Student: Which surface of the target does this minibinder cover?

Tutor: A patch of strands and neighbouring loops on small ribosomal subunit protein uS8 from Candidatus Woesebacteria. The binder lays its first helix across the patch, with its second helix alongside.

Student: Here are the sequences.

Target: MSYSNYHIGDTLIRIKNACLAGYDEVKVTNTKSVRSVLDVLKREGFVESVSGVKNEIEVKLKRKKGSLGINDIILVSTPGRRIYIANSDVKSRHGIATLILSTPKGMKSGREAIKLGLGGELIAEVT

Starting binder: SLAERIRRMRANLDAMAEFLRDERQLLLEQKREIEKMGGEEAARGQREYQRKAGVYQRYLQEYRRRERELRRLERRLAAQ

Structure prediction before any mutation:
């Protein structure tokens, strides 16, 4: 279980569970890969702030009109099975869900990847 | 079905190949930029380049393993 997105998967599950429980904040492991995913979530309007010291990050979830913006997070790539999508397929999958992609230019949303003309590893879908 | 699995694997493998080609191009560009640097900046750039190149090589090996598995499944489908 030493795949690059193992901490990412745990983080996304913790965020999902916090949203289901109605919490505004969640603590997650502080790694470079986790920070890159959180930065995408912040740029896409799901996360208000990311702060932390040493081994932990505290994530404040963004509310719109009194409700959290995240309804579900579906992990697509797993430690044992990485799923890649071409740039052409990013646009066709872009709809209700926000895509999180690991691209050659870093962790990006589907929106950002379309602008860059890049595909990548599909990490998750956020709705 | 086996045919559906093969189609999905081929699509995923083609997307992975696109990713690897793009990553390789960026690594080549990064190497050229390091050649313009000096001193400690160049040393830092070289270490990051070597790290990324190592990751790229591991993904390339994984791509080749998946390609062999896909070819094996394609032969099985053809034998049905």
């Amino acid at each position: 279980m030493s795949y690059s997105n193992y901490h990412i998967g745990d983080t996304l599950i913790r965020i999902k569970n916090a949203c289901l429980a109605g919490y505004d904040e969640v603590k997650v492991t502080n790694t470079k890969s986790v920070r890159s995913v959180l930065d995408v979530l912040k740029r896409e309007g799901f996360v208000e702030s990311v702060s932390g010291v040493k081994n932990e990050i505290e994530v404040k979830l963004k509310r719109k009109k009194g409700s959290l913006g995240i309804n579900d997070i579906i992990l697509v790539s797993t430690p044992g099975r990485r799923i890649y999508i071409a740039n052409s397929d990013v646009k066709s999958r872009h709809g209700i869900a926000t895509l999180i992609l690991s691209t050659p230019k870093g962790m990006k949303s589907g929106r950002e990847a379309i602008k860059l003309g890049l595909g990548g590893e599909l990490i998750a879908e956020v709705t | 079905s086996l045919a559906e699995r093969i189609r999905r694997m081929r699509a995923n493998l083609d997307a992975m190949a696109e990713f690897l080609r793009d990553e390789r191009q960026l690594l080549l560009e990064q190497k050229r930029e390091i050649e313009k640097m000096g001193g400690e900046e160049a040393a830092r750039g070289q270490r990051e380049y070597q790290r990324k190149a190592g990751v790229y090589q591991r993904y390339l090996q994984e791509y080749r393993r998946r390609e062999r598995e896909l070819r094996r499944l394609e032969r099985r489908l053809a034998a049905q």

How should I read the results?

Tutor: Both the structures and the binding verdicts drawn from their interfaces are computed, not measured. Each candidate is built on the current lead and compared with it. Substitutions are always in the binder, and residues numbered above 80 belong to the target.

Student: What does p.Glu23Phe do in the first helix?

Tutor: It is predicted to boost binding greatly, and becomes the current lead. Glu23 only grazes target Pro104, whereas phenylalanine rests against it, though binder Asp22 loses its own contact there. An aromatic face probably suits the nonpolar proline ring better than a carboxylate does.

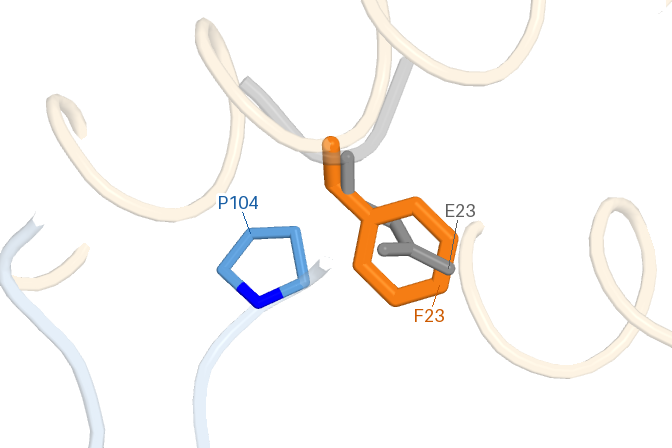
Binder p.Glu23Phe beside target Pro104, with the old side chain gray, the new one orange and target residues blue. In every panel, a dashed line is a polar contact in that particular model; the text follows the consensus of the predictions, so the two can differ.

Student: And p.Ala15Trp, p.Glu18Phe and p.Phe23Met together?

Tutor: The predicted effect is strongly negative, with no reliable placement of the binder. In the current lead, Ala15 nestles against target Tyr84, Ile85 and Ala86, Glu18 touches Ala86 and hydrogen-bonds to the Asn87 backbone, and Phe23 meets Pro104. Tryptophan may be too bulky, but the causes cannot be separated.

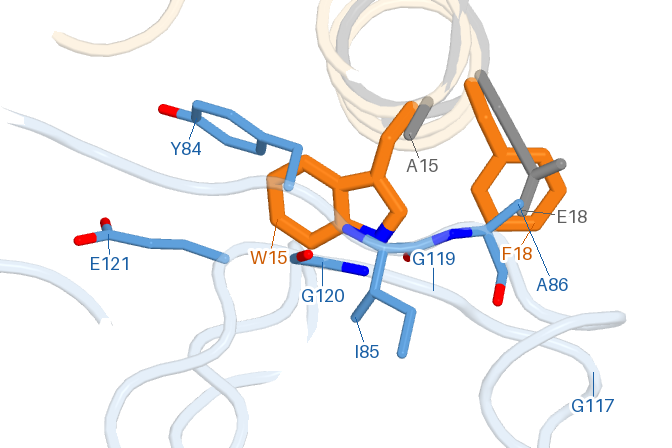
Substitutions p.Ala15Trp and p.Glu18Phe, laid onto the earlier pose near target Tyr84, Ile85 and Ala86.

Student: How does p.Asn12Glu fare?

Tutor: This is expected to be a much weaker binder. Asn12 hydrogen-bonds to the backbone of target Arg82 and Tyr84; glutamate trades that for a salt bridge with Arg81. An amide can both donate and accept hydrogen bonds, while a carboxylate only accepts, which may explain the poor trade.

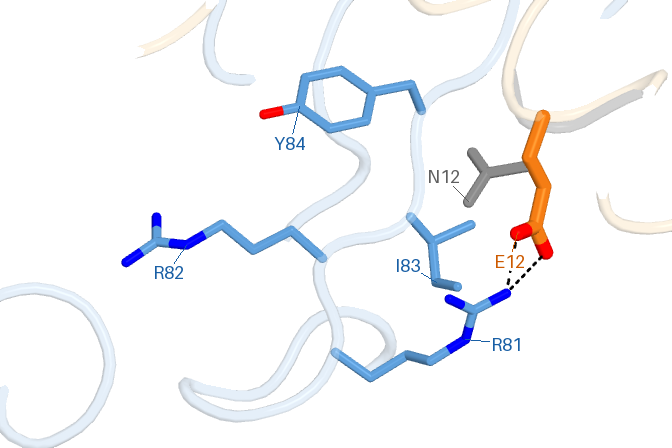
Substitution p.Asn12Glu beside target Arg81, Arg82 and Tyr84.

Student: What about p.Glu18Arg and p.Asp22Met, with p.Arg66Leu in the second helix?

Tutor: They are expected to hurt badly, and the binder's position becomes uncertain. At stake are Glu18's contacts with target Ala86 and Asn87, Asp22's with Leu118, and Arg66's hydrogen bond to the Arg82 backbone. No single substitution can be blamed.

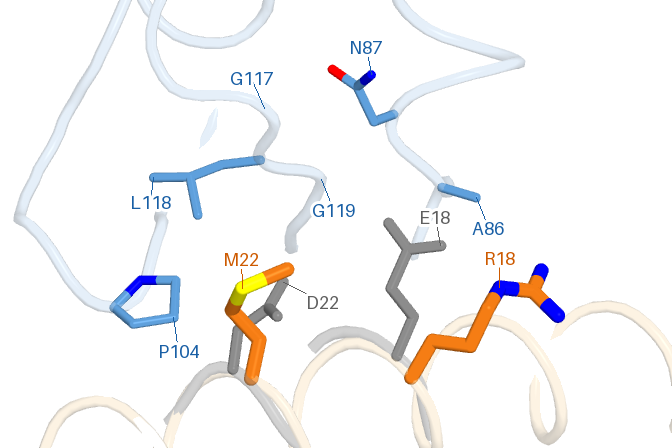
Substitutions p.Asp22Met and p.Glu18Arg near target Ala86, Asn87 and Leu118.

Student: Suppose we combine p.Met16His, p.Asp22Gly and p.Phe23Leu.

Tutor: The predicted effect is neutral, so the current lead stays. His16 keeps methionine's contact with target Tyr84 and Leu23 still covers Pro104, while Gly22 gives up Leu118 and just brushes Pro104. Binder Arg66 loses its backbone hydrogen bond, but Glu62 gains a salt bridge with Arg82 and a hydrogen bond to Tyr84. Gains may offset losses.

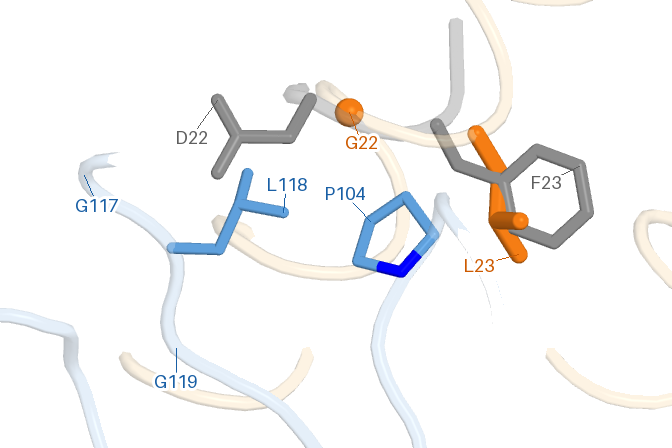
Substitutions p.Asp22Gly and p.Phe23Leu near target Pro104 and Leu118.

Student: What happens with p.Glu18Pro and p.Phe19Tyr?

Tutor: The pair is predicted to diminish binding sharply, leaving no trustworthy pose. Phe19 normally lies against target Tyr84, Thr103 and Pro104, and tyrosine adds a hydroxyl there. Proline removes the side chain that reaches Asn87 and tends to disrupt a helix. Either could contribute.

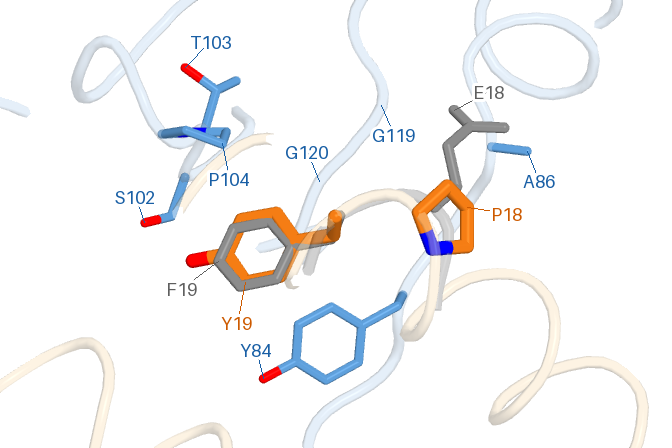
Substitutions p.Phe19Tyr and p.Glu18Pro near target Tyr84, Ala86, Thr103 and Pro104.

Student: And p.Asn12Tyr by itself?

Tutor: It is expected to hurt severely, and the binder cannot be placed with confidence. A long aromatic side chain probably cannot reproduce asparagine's close hydrogen bonds to the backbone of target Arg82 and Tyr84.

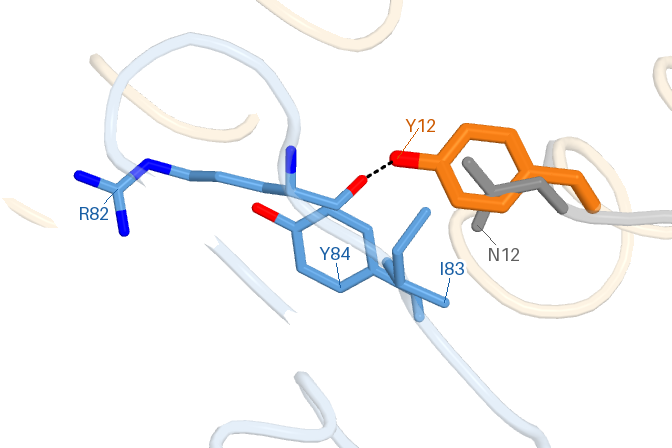
Substitution p.Asn12Tyr near target Arg82, Ile83 and Tyr84.

Student: How does p.Asn12Trp compare with the current lead?

Tutor: Its predicted effect is also strongly negative, again without a dependable pose. Tryptophan can donate a hydrogen bond, but its bulky rings seem ill suited to the target backbone that the compact amide fits.

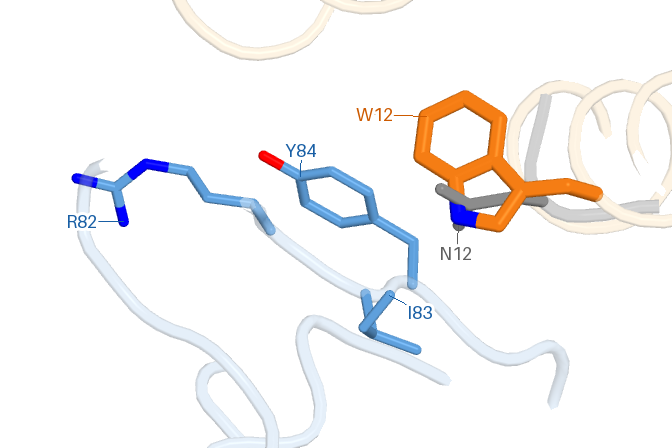
Substitution p.Asn12Trp beside target Arg82, Ile83 and Tyr84.

Student: What if p.Asn12Glu comes with p.Ala15Arg?

Tutor: A far weaker binder is expected, with its placement unresolved. Asparagine's hydrogen bonds are forfeited, and a long charged side chain replaces the methyl group against target Tyr84, Ile85 and Ala86. Glu12 alone is already predicted to be costly, so we learn only that Arg15 does not rescue it.

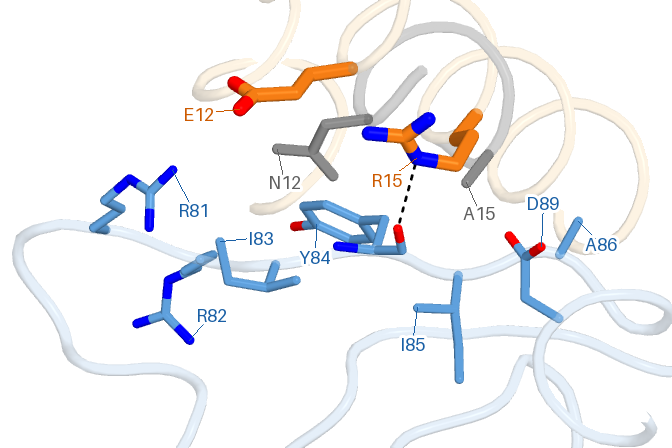
Substitutions p.Ala15Arg and p.Asn12Glu near target Arg81, Arg82, Tyr84 and Ala86.

Student: Take p.Met16Gln, p.Asp22Glu and p.Tyr59Trp.

Tutor: That candidate is predicted to diminish binding greatly. Gln16 still meets target Tyr84, and Glu22 shifts from Leu118 to Pro104. In the second helix, Tyr59's faint contacts with Tyr84 and Glu121 give way to Trp59 skimming Arg82. Binder Glu62 gains a salt bridge with Arg82, but Glu18 lets go of Ala86 and Asn87, which may be part of the cost.

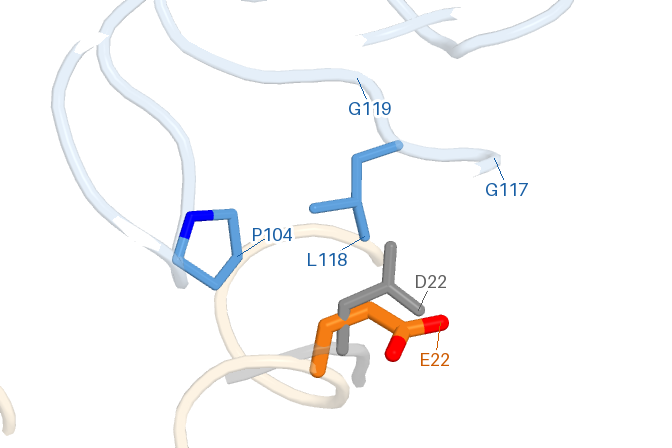
Substitution p.Asp22Glu near target Pro104 and Leu118.

Student: What does p.Glu18Asp do?

Tutor: It is expected to hurt, plainly though not drastically. Aspartate keeps the charge but is one carbon shorter: it loses the hydrogen bond to target Asn87 and hardly reaches Ala86. Binder Ala15 also loses Ala86. Reach seems to matter here, beyond charge alone.

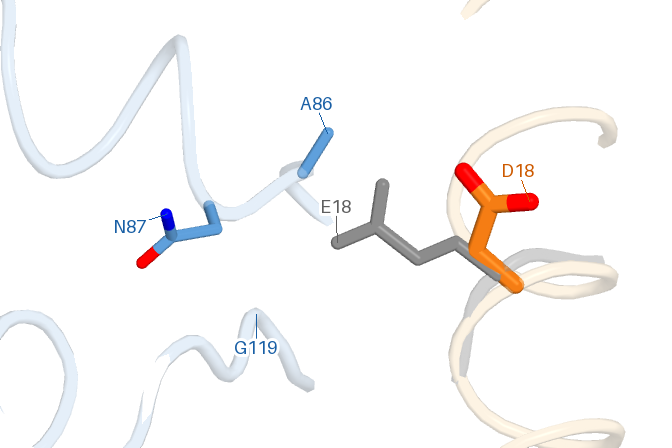
Substitution p.Glu18Asp near target Ala86 and Asn87.

Student: And p.Ala15Glu with p.Phe19Leu?

Tutor: Predicted binding is essentially unchanged, and the current lead stays. However, the binder adopts a different pose, where neither new residue keeps steady contact with the target. Ala15 and Phe19 both flank target Tyr84 in the original arrangement, so this does not show that they are dispensable there.

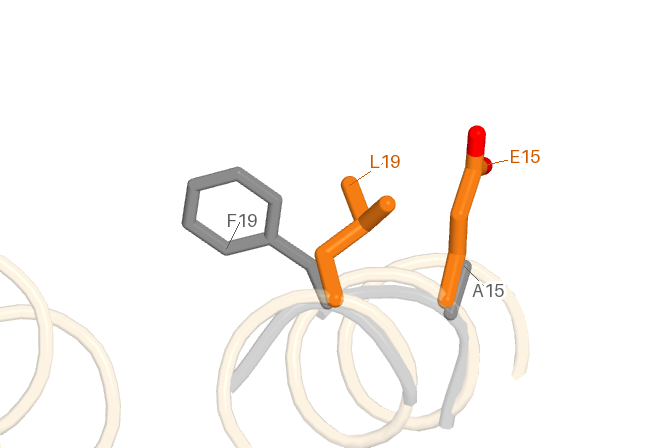
Substitutions p.Phe19Leu and p.Ala15Glu, with the old binder laid onto the new pose and no target residue close enough to draw.

Student: How about p.Ala11Lys and p.Arg66Met, one in each helix?

Tutor: They are expected to help, and this becomes the current lead. Ala11 has no steady partner, but lysine reaches target Asp89 and forms a salt bridge. Met66 gives up arginine's hydrogen bond to the Arg82 backbone and only grazes that residue. The new charge pair may help, as may removing a positive charge near Arg82; neither is tested alone.

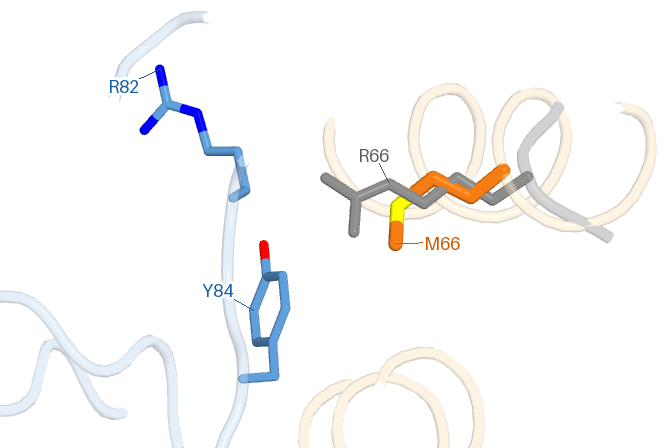
Substitution p.Arg66Met near target Arg82 and Tyr84.

Student: What comes of p.Ala15Leu and p.Glu18Lys?

Tutor: The predicted effect is negative, and large. Leu15 touches target Tyr84 and Ala86 but loses Ile85, while Lys18 holds neither of glutamate's contacts. Binder Lys11 loses Asp89 and Asp22 loses Leu118. Tyr59 gains contact with Tyr84 and hydrogen bonds to Ser102 and Glu121, apparently too little to offset a loosened first helix.

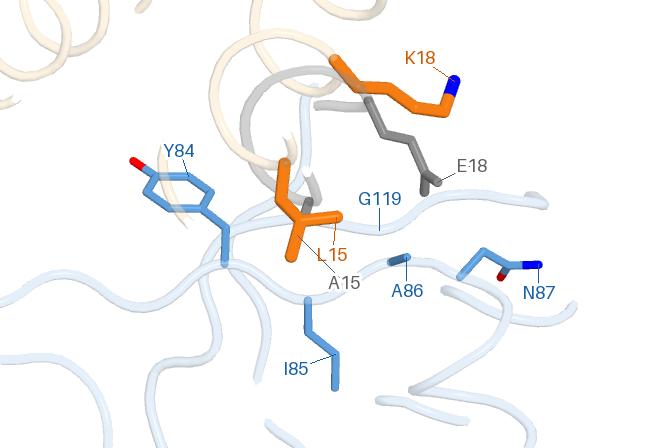
Substitutions p.Ala15Leu and p.Glu18Lys near target Tyr84, Ile85, Ala86 and Asn87.

Student: And p.Asn12Asp alongside p.Phe19Tyr?

Tutor: This is expected to be a much weaker binder. Tyr19 retains the ring's contacts and adds target Gly120, and binder Tyr59 now meets Arg82. But Asp12, though about asparagine's size, loses the backbone hydrogen bonds. That fits a need for the amide, without clearing Tyr19 of blame.

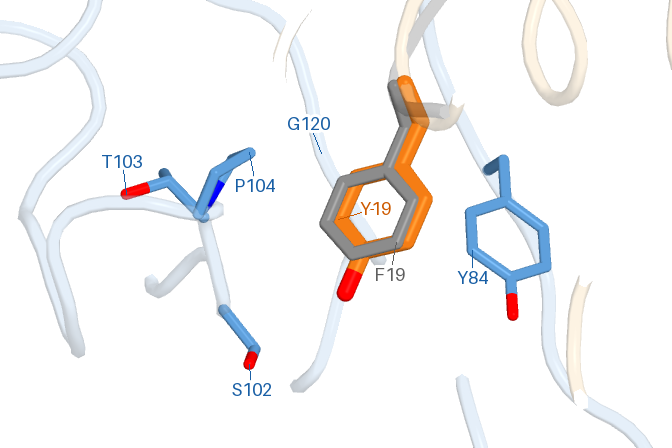
Substitution p.Phe19Tyr among target Tyr84, Thr103, Pro104 and Gly120.

Student: What about p.Asn12Phe with p.Met16Phe?

Tutor: They are predicted to diminish binding steeply, and no credible pose emerges. Phe12's ring cannot replace the hydrogen bonds to target Arg82 and Tyr84, and Phe16 puts a rigid ring where flexible methionine meets Tyr84. Earlier candidates make position 12 the likelier cause.

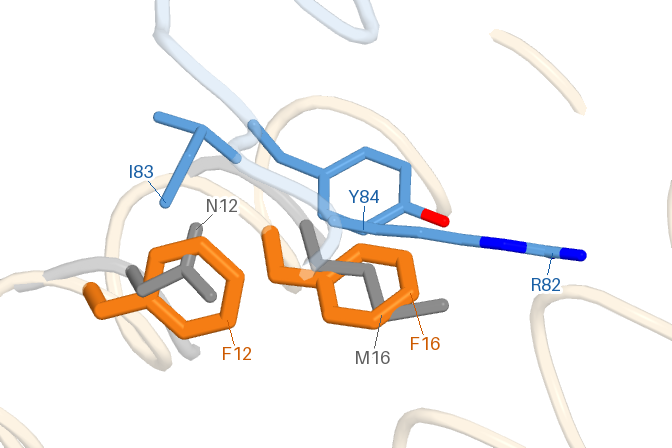
Substitutions p.Asn12Phe and p.Met16Phe near target Arg82, Ile83 and Tyr84.

Student: How do p.Met16Ala, p.Tyr59His and p.Glu67Gln fare?

Tutor: The predicted effect is positive, and all three enter the current lead. Tyr59 only brushes target Tyr84, Ser102 and Glu121; histidine sits against Tyr84 and Glu121 and hydrogen-bonds to Tyr84. Ala16 keeps contact with Tyr84, and binder Met66 gains it. Position 67 has no steady partner either way. Smaller side chains may let the second helix close in, but the credit cannot be divided.

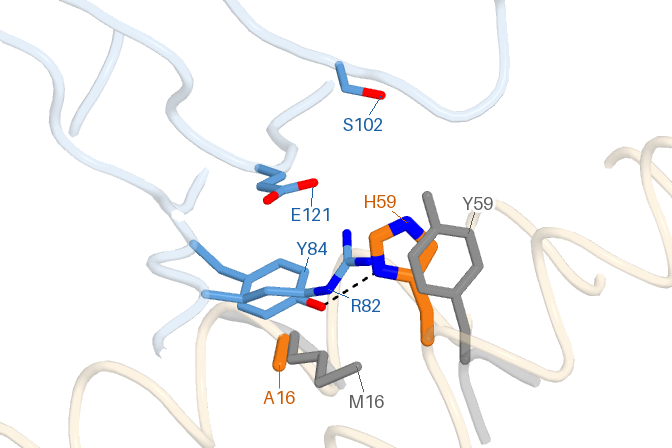
Substitutions p.Tyr59His and p.Met16Ala near target Arg82, Tyr84, Ser102 and Glu121.

Student: What does p.Leu26Lys do, further along the first helix?

Tutor: It is expected to hurt greatly. Leu26 lies against target Pro104 and Lys105; lysine holds neither, and the binder moves to another pose. Losing a hydrophobic contact while bringing a positive charge near Lys105 is a plausible cause.

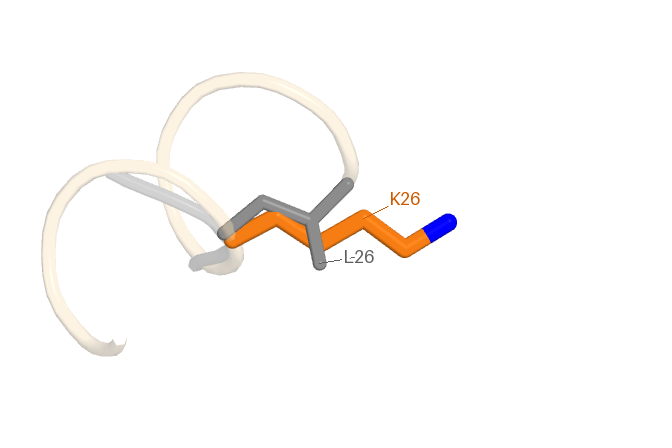
Substitution p.Leu26Lys, with the old binder laid onto the new pose and no target residue close enough to draw.

Student: And p.Glu62Gly in the second helix?

Tutor: It is expected neither to help nor to hurt appreciably, so it is not kept. Glu62's contact with target Arg82 disappears, as does binder His59's with Glu121. Those contacts seem to contribute little.

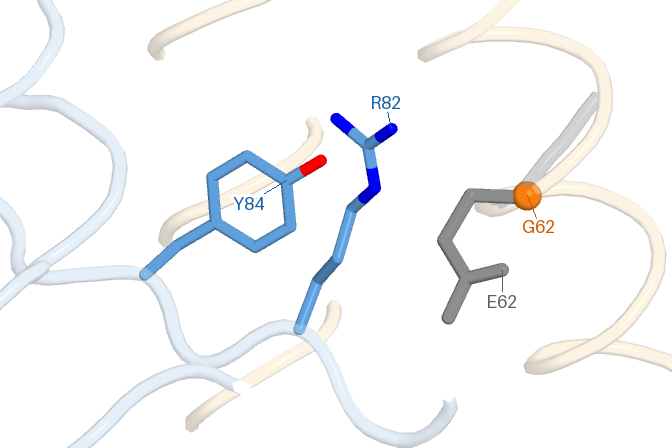
Substitution p.Glu62Gly near target Arg82 and Tyr84.

Student: Which design comes out best overall?

Tutor: The one carrying p.Ala11Lys, p.Met16Ala, p.Glu23Phe, p.Tyr59His, p.Arg66Met and p.Glu67Gln. It is expected to be a far stronger binder than the starting design, and its interface is predicted with confidence.

Its sequence is: SLAERIRRMRKNLDAAAEFLRDFRQLLLEQKREIEKMGGEEAARGQREYQRKAGVYQRHLQEYRRMQRELRRLERRLAAQ

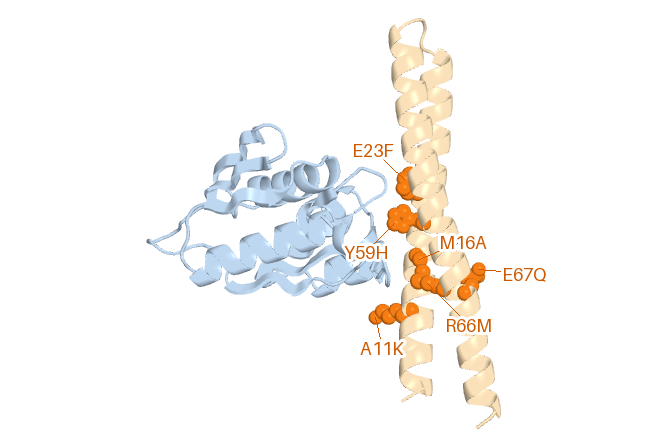
The whole final complex, with the target pale blue, the binder pale orange and side chains that differ from the start as orange spheres.

Student: So what does this target want from a binder?

Tutor: The predictions favor a first helix gripping two areas. Along the target strand, they favor Asn12's compact amide against the backbone of Arg82 and Tyr84, a small Ala15, and Glu18 long enough to reach Asn87. Around target Pro104, they favor hydrophobic side chains: Phe19, Phe23 and Leu26.

They also favor Lys11 opposite target Asp89, and Ala16, His59 and Met66 around Tyr84, though these are supported only in combinations. Positions 16, 22 and 62 appear more forgiving.

The predictions argue against acidic or aromatic residues at 12, shortening Glu18, glutamate at 23 and lysine at 26. Bulk at 15 is suspect too, although never isolated. Above all, they favor keeping the backbone hydrogen bonds and the hydrophobic cover on Pro104, even when a new salt bridge is on offer.